Student: The target is glutaredoxin from Clostridium: MIKIYGTMICPDCEALKKRLMSECIPFEFCDFSAATQNLKDFLKIRDNHAYDSLFDPVREAGGVGIPCIVLEDGTITLDPEVLFTEED

The starting design is this minibinder: SPLNYFLMDIVMKHPNKSTVKLIRKIARLARKAKGKDDAEEVMKEILELLKEEAEENRDDPDFVEVADEIYEYVEKALKEKAYESVLFVYVEEN

Modelled complex:
Amino acid sequence: MIKIYGTMICPDCEALKKRLMSECIPFEFCDFSAATQNLKDFLKIRDNHAYDSLFDPVREAGGVGIPCIVLEDGTITLDPEVLFTEED
Amino acid sequence: SPLNYFLMDIVMKHPNKSTVKLIRKIARLARKAKGKDDAEEVMKEILELLKEEAEENRDDPDFVEVADEIYEYVEKALKEKAYESVLFVYVEEN
């Protein structure tokens, strides 16, 4: 099951959740507002230097890097469109 | 729509590949319902699809159970003429 890190206060997170629901795509939403452990788990990803190329542009733009998507294979992406691409 | 919420609840409980594929196929069929006039036809198409899928997968009892659960939901809605169950947006009256 894919994981989404963010908070429902974020409009992009709300829009992504709505779209996943409408497409009947199973997901786990790790809401920072529901538990601080979800925020800590996200920061372990964002603060990991292996992902600097992913998060540096967002930090420079003043963004947080949410919604942050963890695919079932462990791949990290900030691009929600990968979730709606037709599979092979 | 009420059907979409029902389907989403099932897919969250049964996130295996075959169940997700079935449920997303039904959701796409339901989107064909543009108004109350064609909702009955769409419900009937969904029931026929579920019959075919359950027969094709009769060796998978968990899949058949999912297909039967959805079939009962849609069949009940059809009998009760609850056509709004498949509509994505409540259409305001004129």

Tutor: All structures and effects here are computed predictions rather than measurements, so real binding may differ.

Student: A quick check on changing the binder's arginine 31 to tyrosine: gain, loss or wash?

Tutor: A large predicted loss. Arg31, in the binder's second helix, hydrogen bonds to the backbone of the target's Ser22. With tyrosine, no reliable bound arrangement emerges. A stiff ring probably cannot deliver a hydrogen bond donor to the spot that a flexible chain reaches.

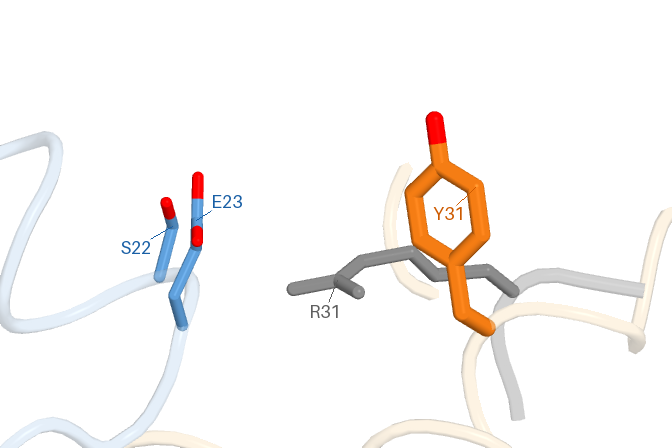
Arginine 31 to tyrosine beside the target's Ser22 and Glu23, with the old side chain gray, the new one orange and target residues blue. These views use one predicted model apiece and draw its polar contacts as dashes; some don't hold up in repeat predictions, and the text doesn't count them.

Student: Is it true that arginine 31 to leucine would leave binding unaffected?

Tutor: No, predicted binding drops steeply, and again the binder's placement is uncertain. Leucine suits a helix, but its side chain can offer the target's Ser22 no hydrogen bond. Both replacements also remove a positive charge near the target's Glu23, which may matter too. The starting design stays.

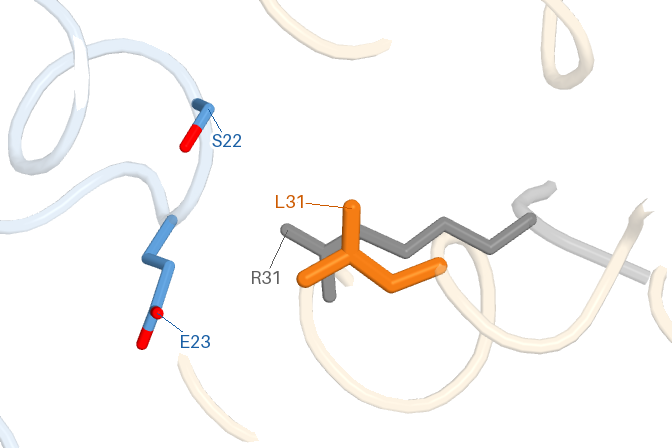
Arginine 31 to leucine, with the target's Ser22 and Glu23.

Student: Does the binder stick better with methionine 12 to arginine, valine 20 to isoleucine, arginine 24 to isoleucine and arginine 31 to lysine together?

Tutor: No, binding is predicted to be far worse, with no dependable pose. In the starting design, the binder's Met12 rests on the target's Met1 and Pro26, and its Val20 on Pro26. Its Arg24 forms a salt bridge and a backbone hydrogen bond with the target's Glu23, while lying against Cys24 and Ile25. Isoleucine cannot make those polar links, but this step cannot single out any one change.

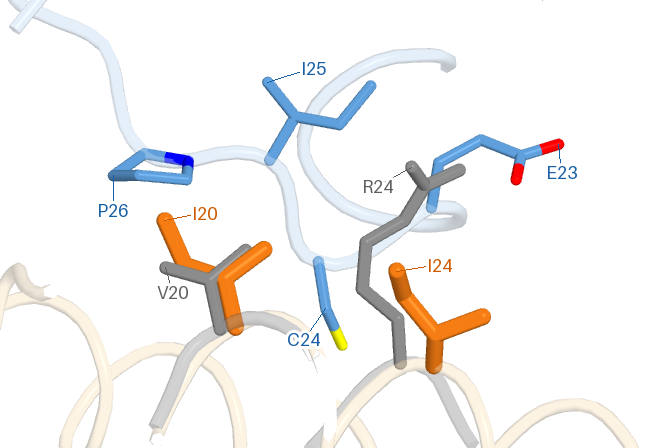
Arginine 24 to isoleucine and valine 20 to isoleucine, overlaid on the earlier pose by the target's Glu23, Cys24, Ile25 and Pro26.

Student: Would proline 15 to glutamate bind more or less avidly than the best design so far?

Tutor: Much less avidly, by the prediction. Pro15 sits in a binder loop and touches the target's Met1 and Pro26, whereas the glutamate variant finds no convincing fit. Proline is rigid and nonpolar, so replacing it may both loosen the loop and put a charge against a greasy surface.

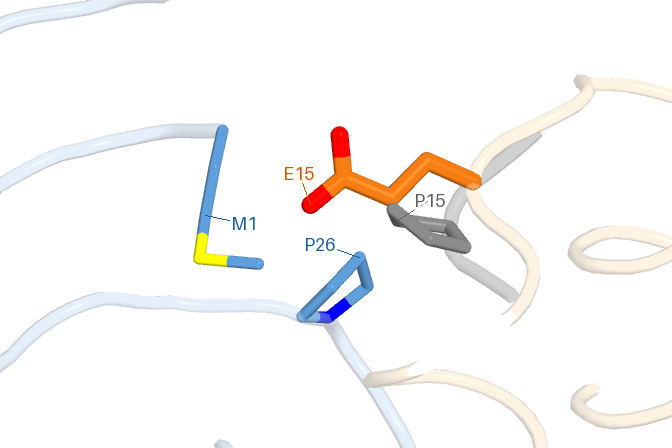
Proline 15 to glutamate, with the target's Met1 and Pro26.

Student: With asparagine 4 to aspartate, methionine 8 to valine, isoleucine 23 to valine and arginine 28 to asparagine, would binding suffer?

Tutor: Yes, predicted binding suffers badly, and the complex becomes uncertain. The binder's Asn4 and Arg28 only graze the target, but its Met8 lies against the target's Met21, Cys24, Ile25 and Phe27, and its Ile23 against Cys24. Two shorter valines could leave gaps there, though the four changes cannot be separated.

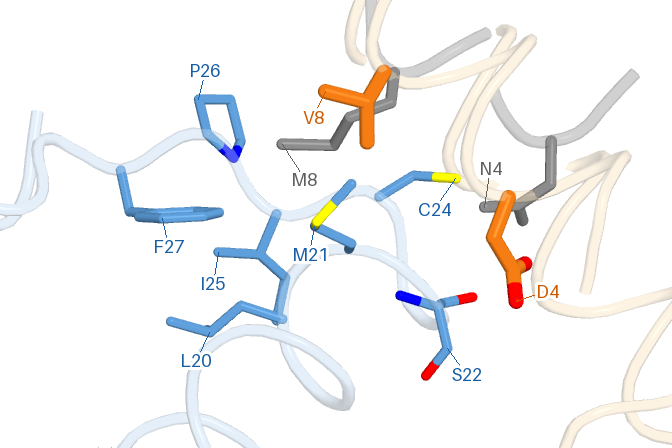
Methionine 8 to valine and asparagine 4 to aspartate, with target residues including Met21, Ser22, Cys24 and Phe27.

Student: Explain what methionine 8 to phenylalanine does to binding.

Tutor: It enhances predicted binding, and this becomes the best design so far. Phe8, in the first helix, keeps the contacts with the target's Met21, Cys24 and Phe27 but gives up Ile25. The binder's Val11 now reaches the target's Cys24, while its Tyr5 leaves Met21. A broad, rigid ring plausibly fits this sulfur-rich, aromatic patch better than a flexible chain.

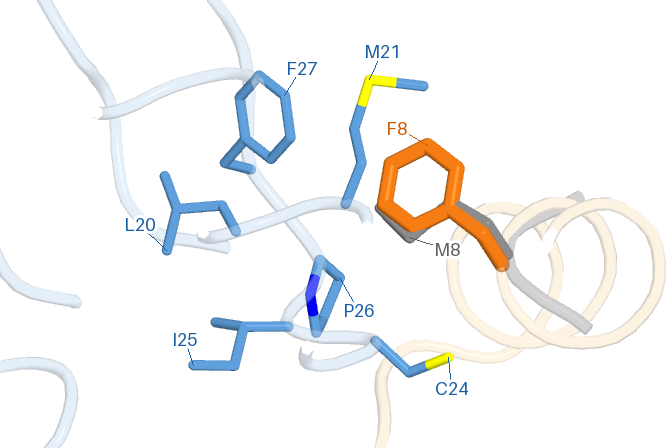
Methionine 8 to phenylalanine, with target residues including Met21, Cys24, Ile25 and Phe27.

Student: With Phe8 in place, is valine 20 to alanine a gain, a loss or a wash?

Tutor: A large loss in the prediction. Val20, in the second helix, sits against the target's Pro26, and alanine keeps no lasting contact. Valine's two methyl groups appear to supply the reach needed to cover the proline ring.

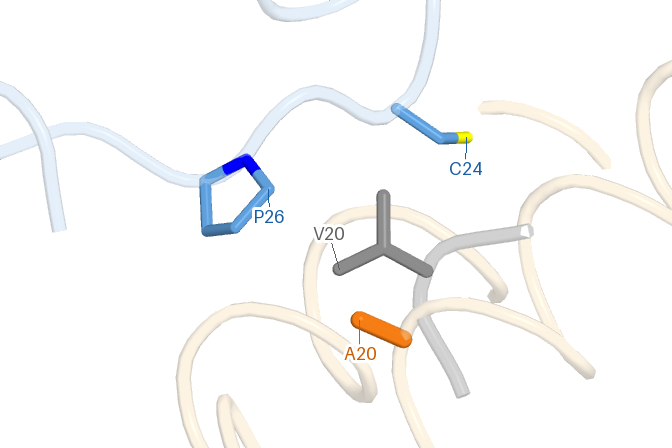
Valine 20 to alanine, with the target's Cys24 and Pro26.

Student: Would methionine 12 to tryptophan leave binding as it is?

Tutor: No, it is expected to fall sharply. The binder's Met12 fits against the target's Met1 and Pro26, and with tryptophan there is no trustworthy docking. The double ring may be too bulky for a space that a slender chain can enter.

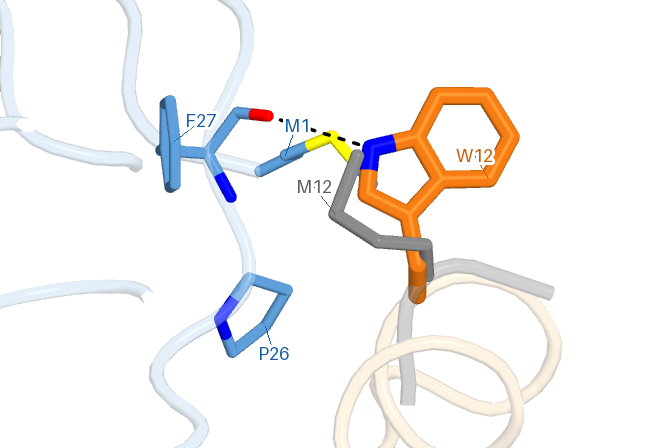
Methionine 12 to tryptophan, with the target's Met1, Pro26 and Phe27.

Student: Do methionine 12 to phenylalanine, proline 15 to histidine, arginine 24 to glutamate and arginine 31 to leucine make it stick better?

Tutor: No, modelled binding is far worse and the pose is unresolved. In the best design so far, both arginines form salt bridges with the target's Glu23. This variant removes both and puts a like charge nearby, while altering two side chains that cover the target's Met1 and Pro26. Leucine 31 was already harmful alone, so the others' shares are unknown.

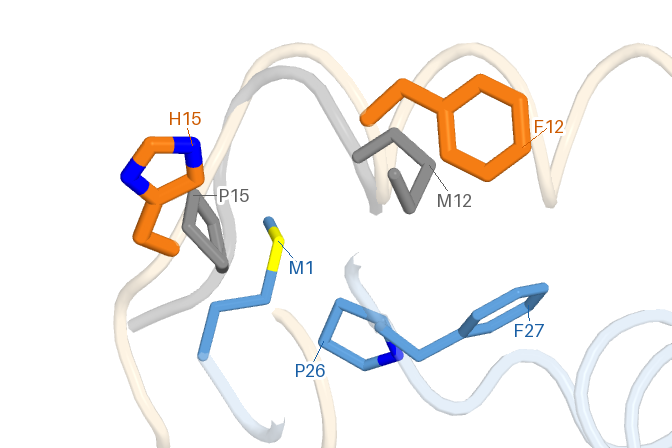
Methionine 12 to phenylalanine and proline 15 to histidine, overlaid on the earlier pose near the target's Met1, Pro26 and Phe27.

Student: Does leucine 7 to valine bind more or less avidly than the best design so far?

Tutor: Less avidly, the prediction says. Either side chain only brushes the target's Cys24, but with valine here the binder's Val11 loses its own contact with that cysteine. The effect may be indirect, since valine branches close to the backbone and suits a helix less well than leucine.

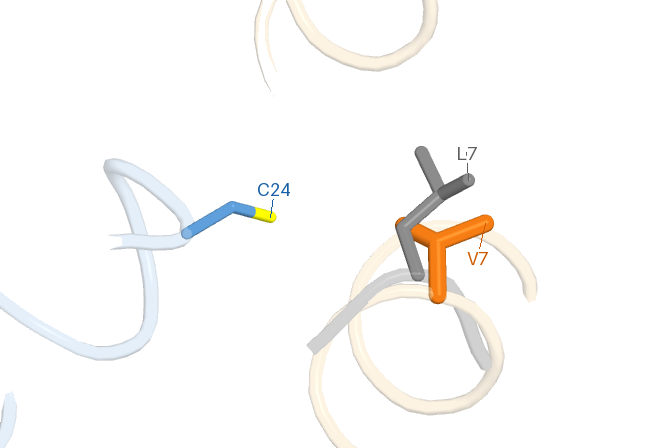
Leucine 7 to valine, with the target's Cys24.

Student: If we change valine 20 to serine, does binding suffer?

Tutor: Yes, heavily, in the prediction. Like alanine, serine loses touch with the target's Pro26, and its hydroxyl finds no steady partner on the target. Both results suggest this position needs enough nonpolar bulk to meet the ring.

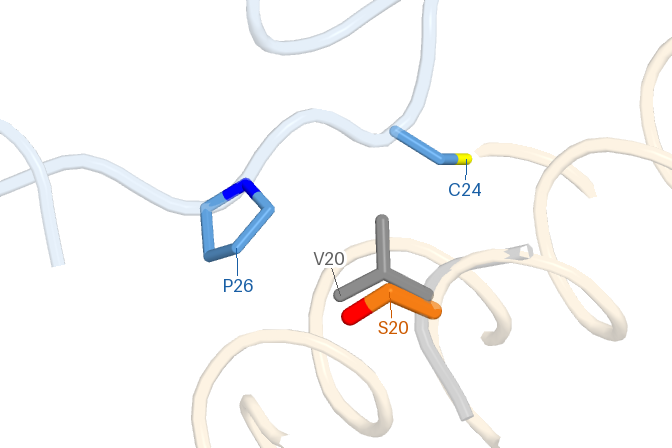
Valine 20 to serine, with the target's Cys24 and Pro26.

Student: Explain the effect of asparagine 4 to glutamate, proline 15 to histidine, isoleucine 23 to leucine and alanine 27 to leucine.

Tutor: Together they severely impair predicted binding, leaving no clear placement. In the Phe8 design, the binder's Asn4 hydrogen bonds to the backbone of the target's Met21, something glutamate's charged side chain cannot ordinarily donate. The binder's Pro15 is replaced again, and its Ile23 and Ala27, both near the target's Cys24, change shape. Any of these could contribute.

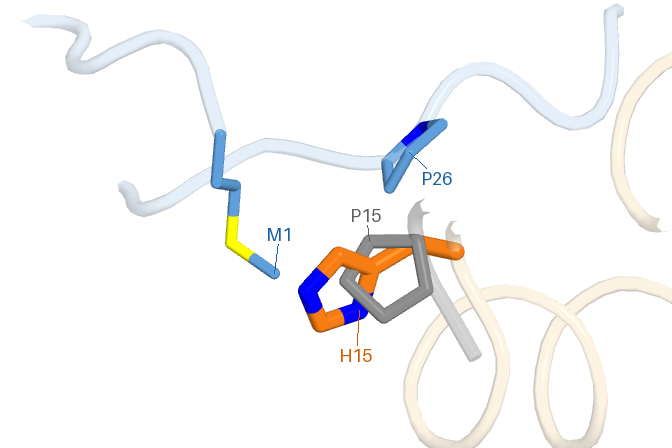
Proline 15 to histidine, with the target's Met1 and Pro26.

Student: Gain, loss or wash for asparagine 4 to tyrosine, leucine 7 to alanine, phenylalanine 8 to leucine and arginine 24 to valine?

Tutor: A large predicted loss, without a credible complex. The changes remove the amide that bonds to the target's Met21, the ring against its Phe27 and one salt bridge to its Glu23, and they trim the binder's Leu7. The damage cannot be assigned to one position.

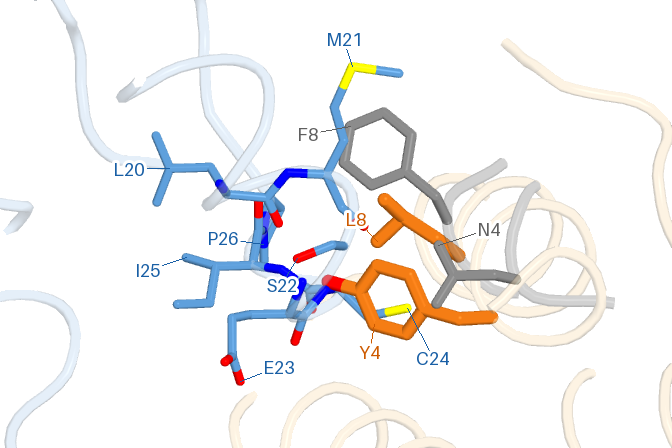
Phenylalanine 8 to leucine and asparagine 4 to tyrosine, overlaid on the earlier pose along the target's Leu20 to Pro26.

Student: Is it true that arginine 31 to lysine alone leaves binding unaffected?

Tutor: No, predicted binding rises, and Lys31 joins Phe8 in the best design so far. Lysine keeps the hydrogen bond to the backbone of the target's Ser22, though the salt bridge with Glu23 goes, so the contacts don't explain the gain. Unlike tyrosine and leucine, it remains a long, flexible, positive donor, which seems to suit this spot. Its earlier appearance in a four-change variant concealed that.

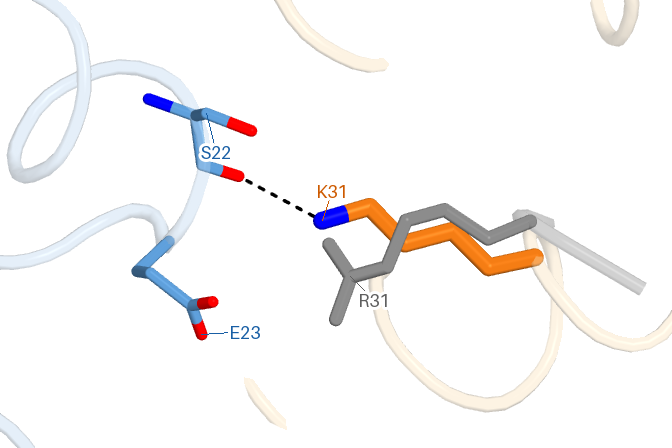
Arginine 31 to lysine, with the target's Ser22 and Glu23.

Student: Does it stick better with leucine 7 to valine, phenylalanine 8 to isoleucine, valine 20 to isoleucine and isoleucine 23 to leucine?

Tutor: No, binding is predicted to be much worse, with no secure pose. All four positions stay hydrophobic, yet their shapes change against the target's Met21, Cys24, Pro26 and Phe27. That suggests greasiness alone is insufficient here. Only valine 7 has been seen separately, and it was unfavorable.

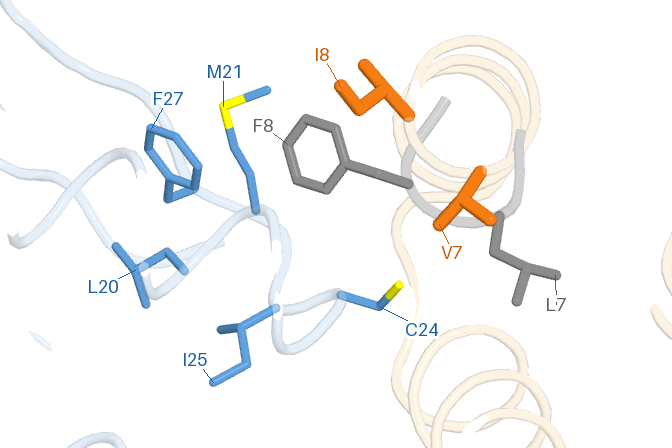
Phenylalanine 8 to isoleucine and leucine 7 to valine, overlaid on the earlier pose near the target's Met21, Cys24 and Phe27.

Student: With valine 11 to alanine, methionine 12 to glutamine, threonine 19 to serine and alanine 27 to asparagine, does it bind more or less avidly?

Tutor: More avidly in the prediction, so all four carry into the best design so far. The binder's Gln12 gives up the target's Met1, keeps Pro26 and adds a hydrogen bond to the Phe27 backbone. Its Asn27 bonds to the target's Ser22 backbone and lies against Cys24, which alanine only skimmed. Ala11 keeps the target's Pro26 but loses Cys24, and position 19 has no steady contact before or after. The new hydrogen bonds are a plausible cause, but no change is tested alone.

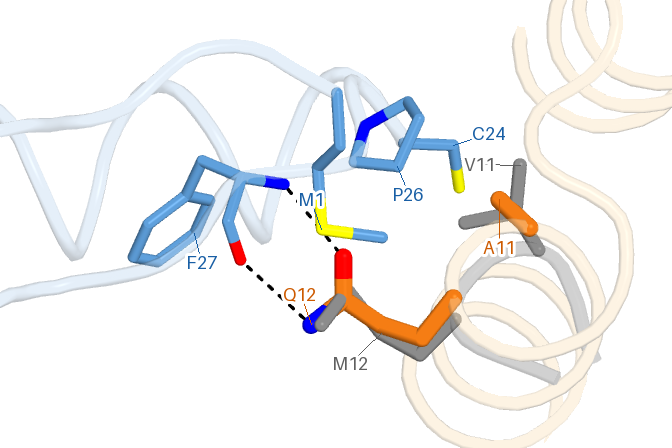
Methionine 12 to glutamine and valine 11 to alanine, with the target's Met1, Cys24, Pro26 and Phe27.

Student: Would binding suffer from isoleucine 23 to methionine?

Tutor: Yes, it is expected to weaken. The binder's Ile23 presses against the target's Cys24, while methionine hardly meets it. The branched side chain probably holds its bulk in the right place, where a longer, floppier one can swing away.

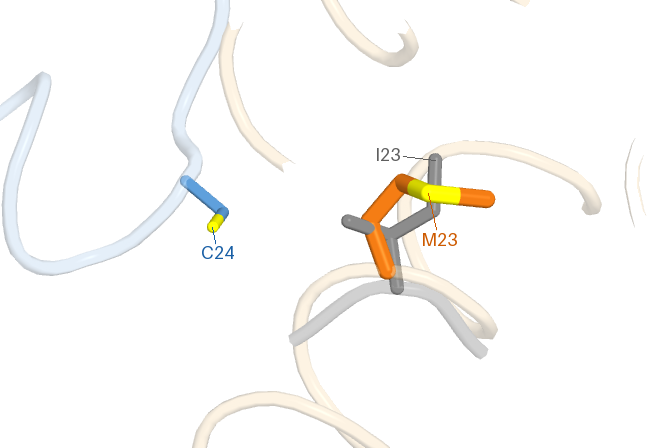
Isoleucine 23 to methionine, with the target's Cys24.

Student: Explain what glutamate 41 to lysine does.

Tutor: It leaves predicted binding about the same, and Glu41 stays. This position is in the binder's third helix, where neither side chain makes lasting contact with the target. That probably explains why even a charge reversal matters so little.

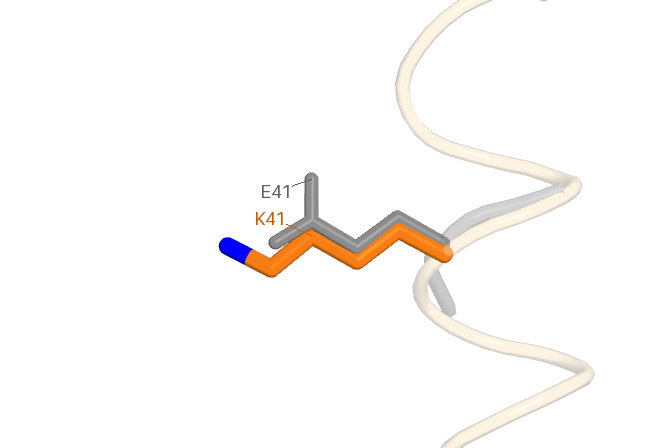
Glutamate 41 to lysine, with no target residue close enough to be drawn.

Student: And phenylalanine 8 to leucine alone: gain, loss or wash?

Tutor: A large predicted loss. Leucine still touches the target's Met21 and Cys24 but no longer Phe27, and the binder's Asn4 stops resting against the target's Ser22. Methionine and phenylalanine both reached the target's Phe27, so spanning the whole patch appears important.

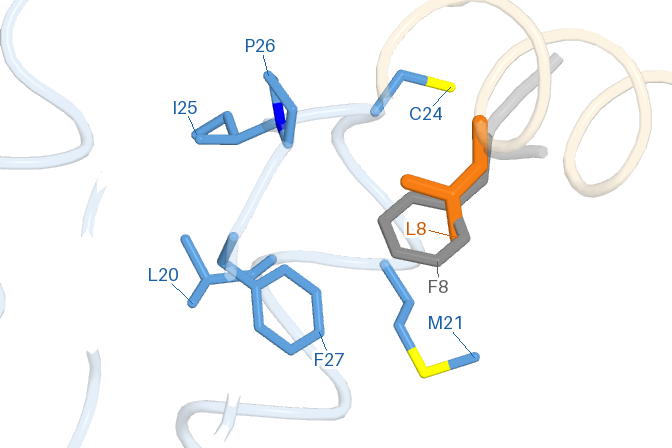
Phenylalanine 8 to leucine, with target residues including Met21, Cys24 and Phe27.

Student: Which design is best overall?

Tutor: The one carrying Phe8, Ala11, Gln12, Ser19, Asn27 and Lys31. It is predicted to bind far better than the starting design, with a confidently modelled interface. Its sequence is: SPLNYFLFDIAQKHPNKSSVKLIRKINRLAKKAKGKDDAEEVMKEILELLKEEAEENRDDPDFVEVADEIYEYVEKALKEKAYESVLFVYVEEN

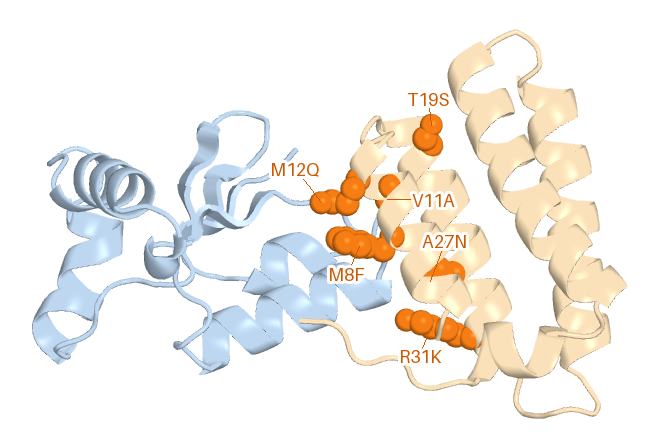
The final complex, with the target pale blue, the binder pale orange and side chains that differ from the start as orange spheres.

Student: What does this target want from a binder?

Tutor: The predictions favor two helices and their connecting loop fitted around the target's Met21 to Phe27 stretch, where a helix ends and a loop begins. The nonpolar center prefers an aromatic Phe8 across the target's Met21, Cys24 and Phe27, a branched Ile23 on Cys24, and Val20 and Pro15 on Pro26, with Leu7 in support.

Around that center, they favor hydrogen bond donors facing the target's backbone: Asn4 at Met21 and Ser22, Gln12 at Phe27, Asn27 and Lys31 at Ser22, and Arg24 at Glu23, where it also forms a salt bridge. Of those, only position 31 was varied alone to good effect, so the case for the others is less direct.

They disfavor leucine at binder position 8, small side chains at 20, tryptophan at 12, glutamate at 15, valine at 7, methionine at 23, and tyrosine or leucine at 31.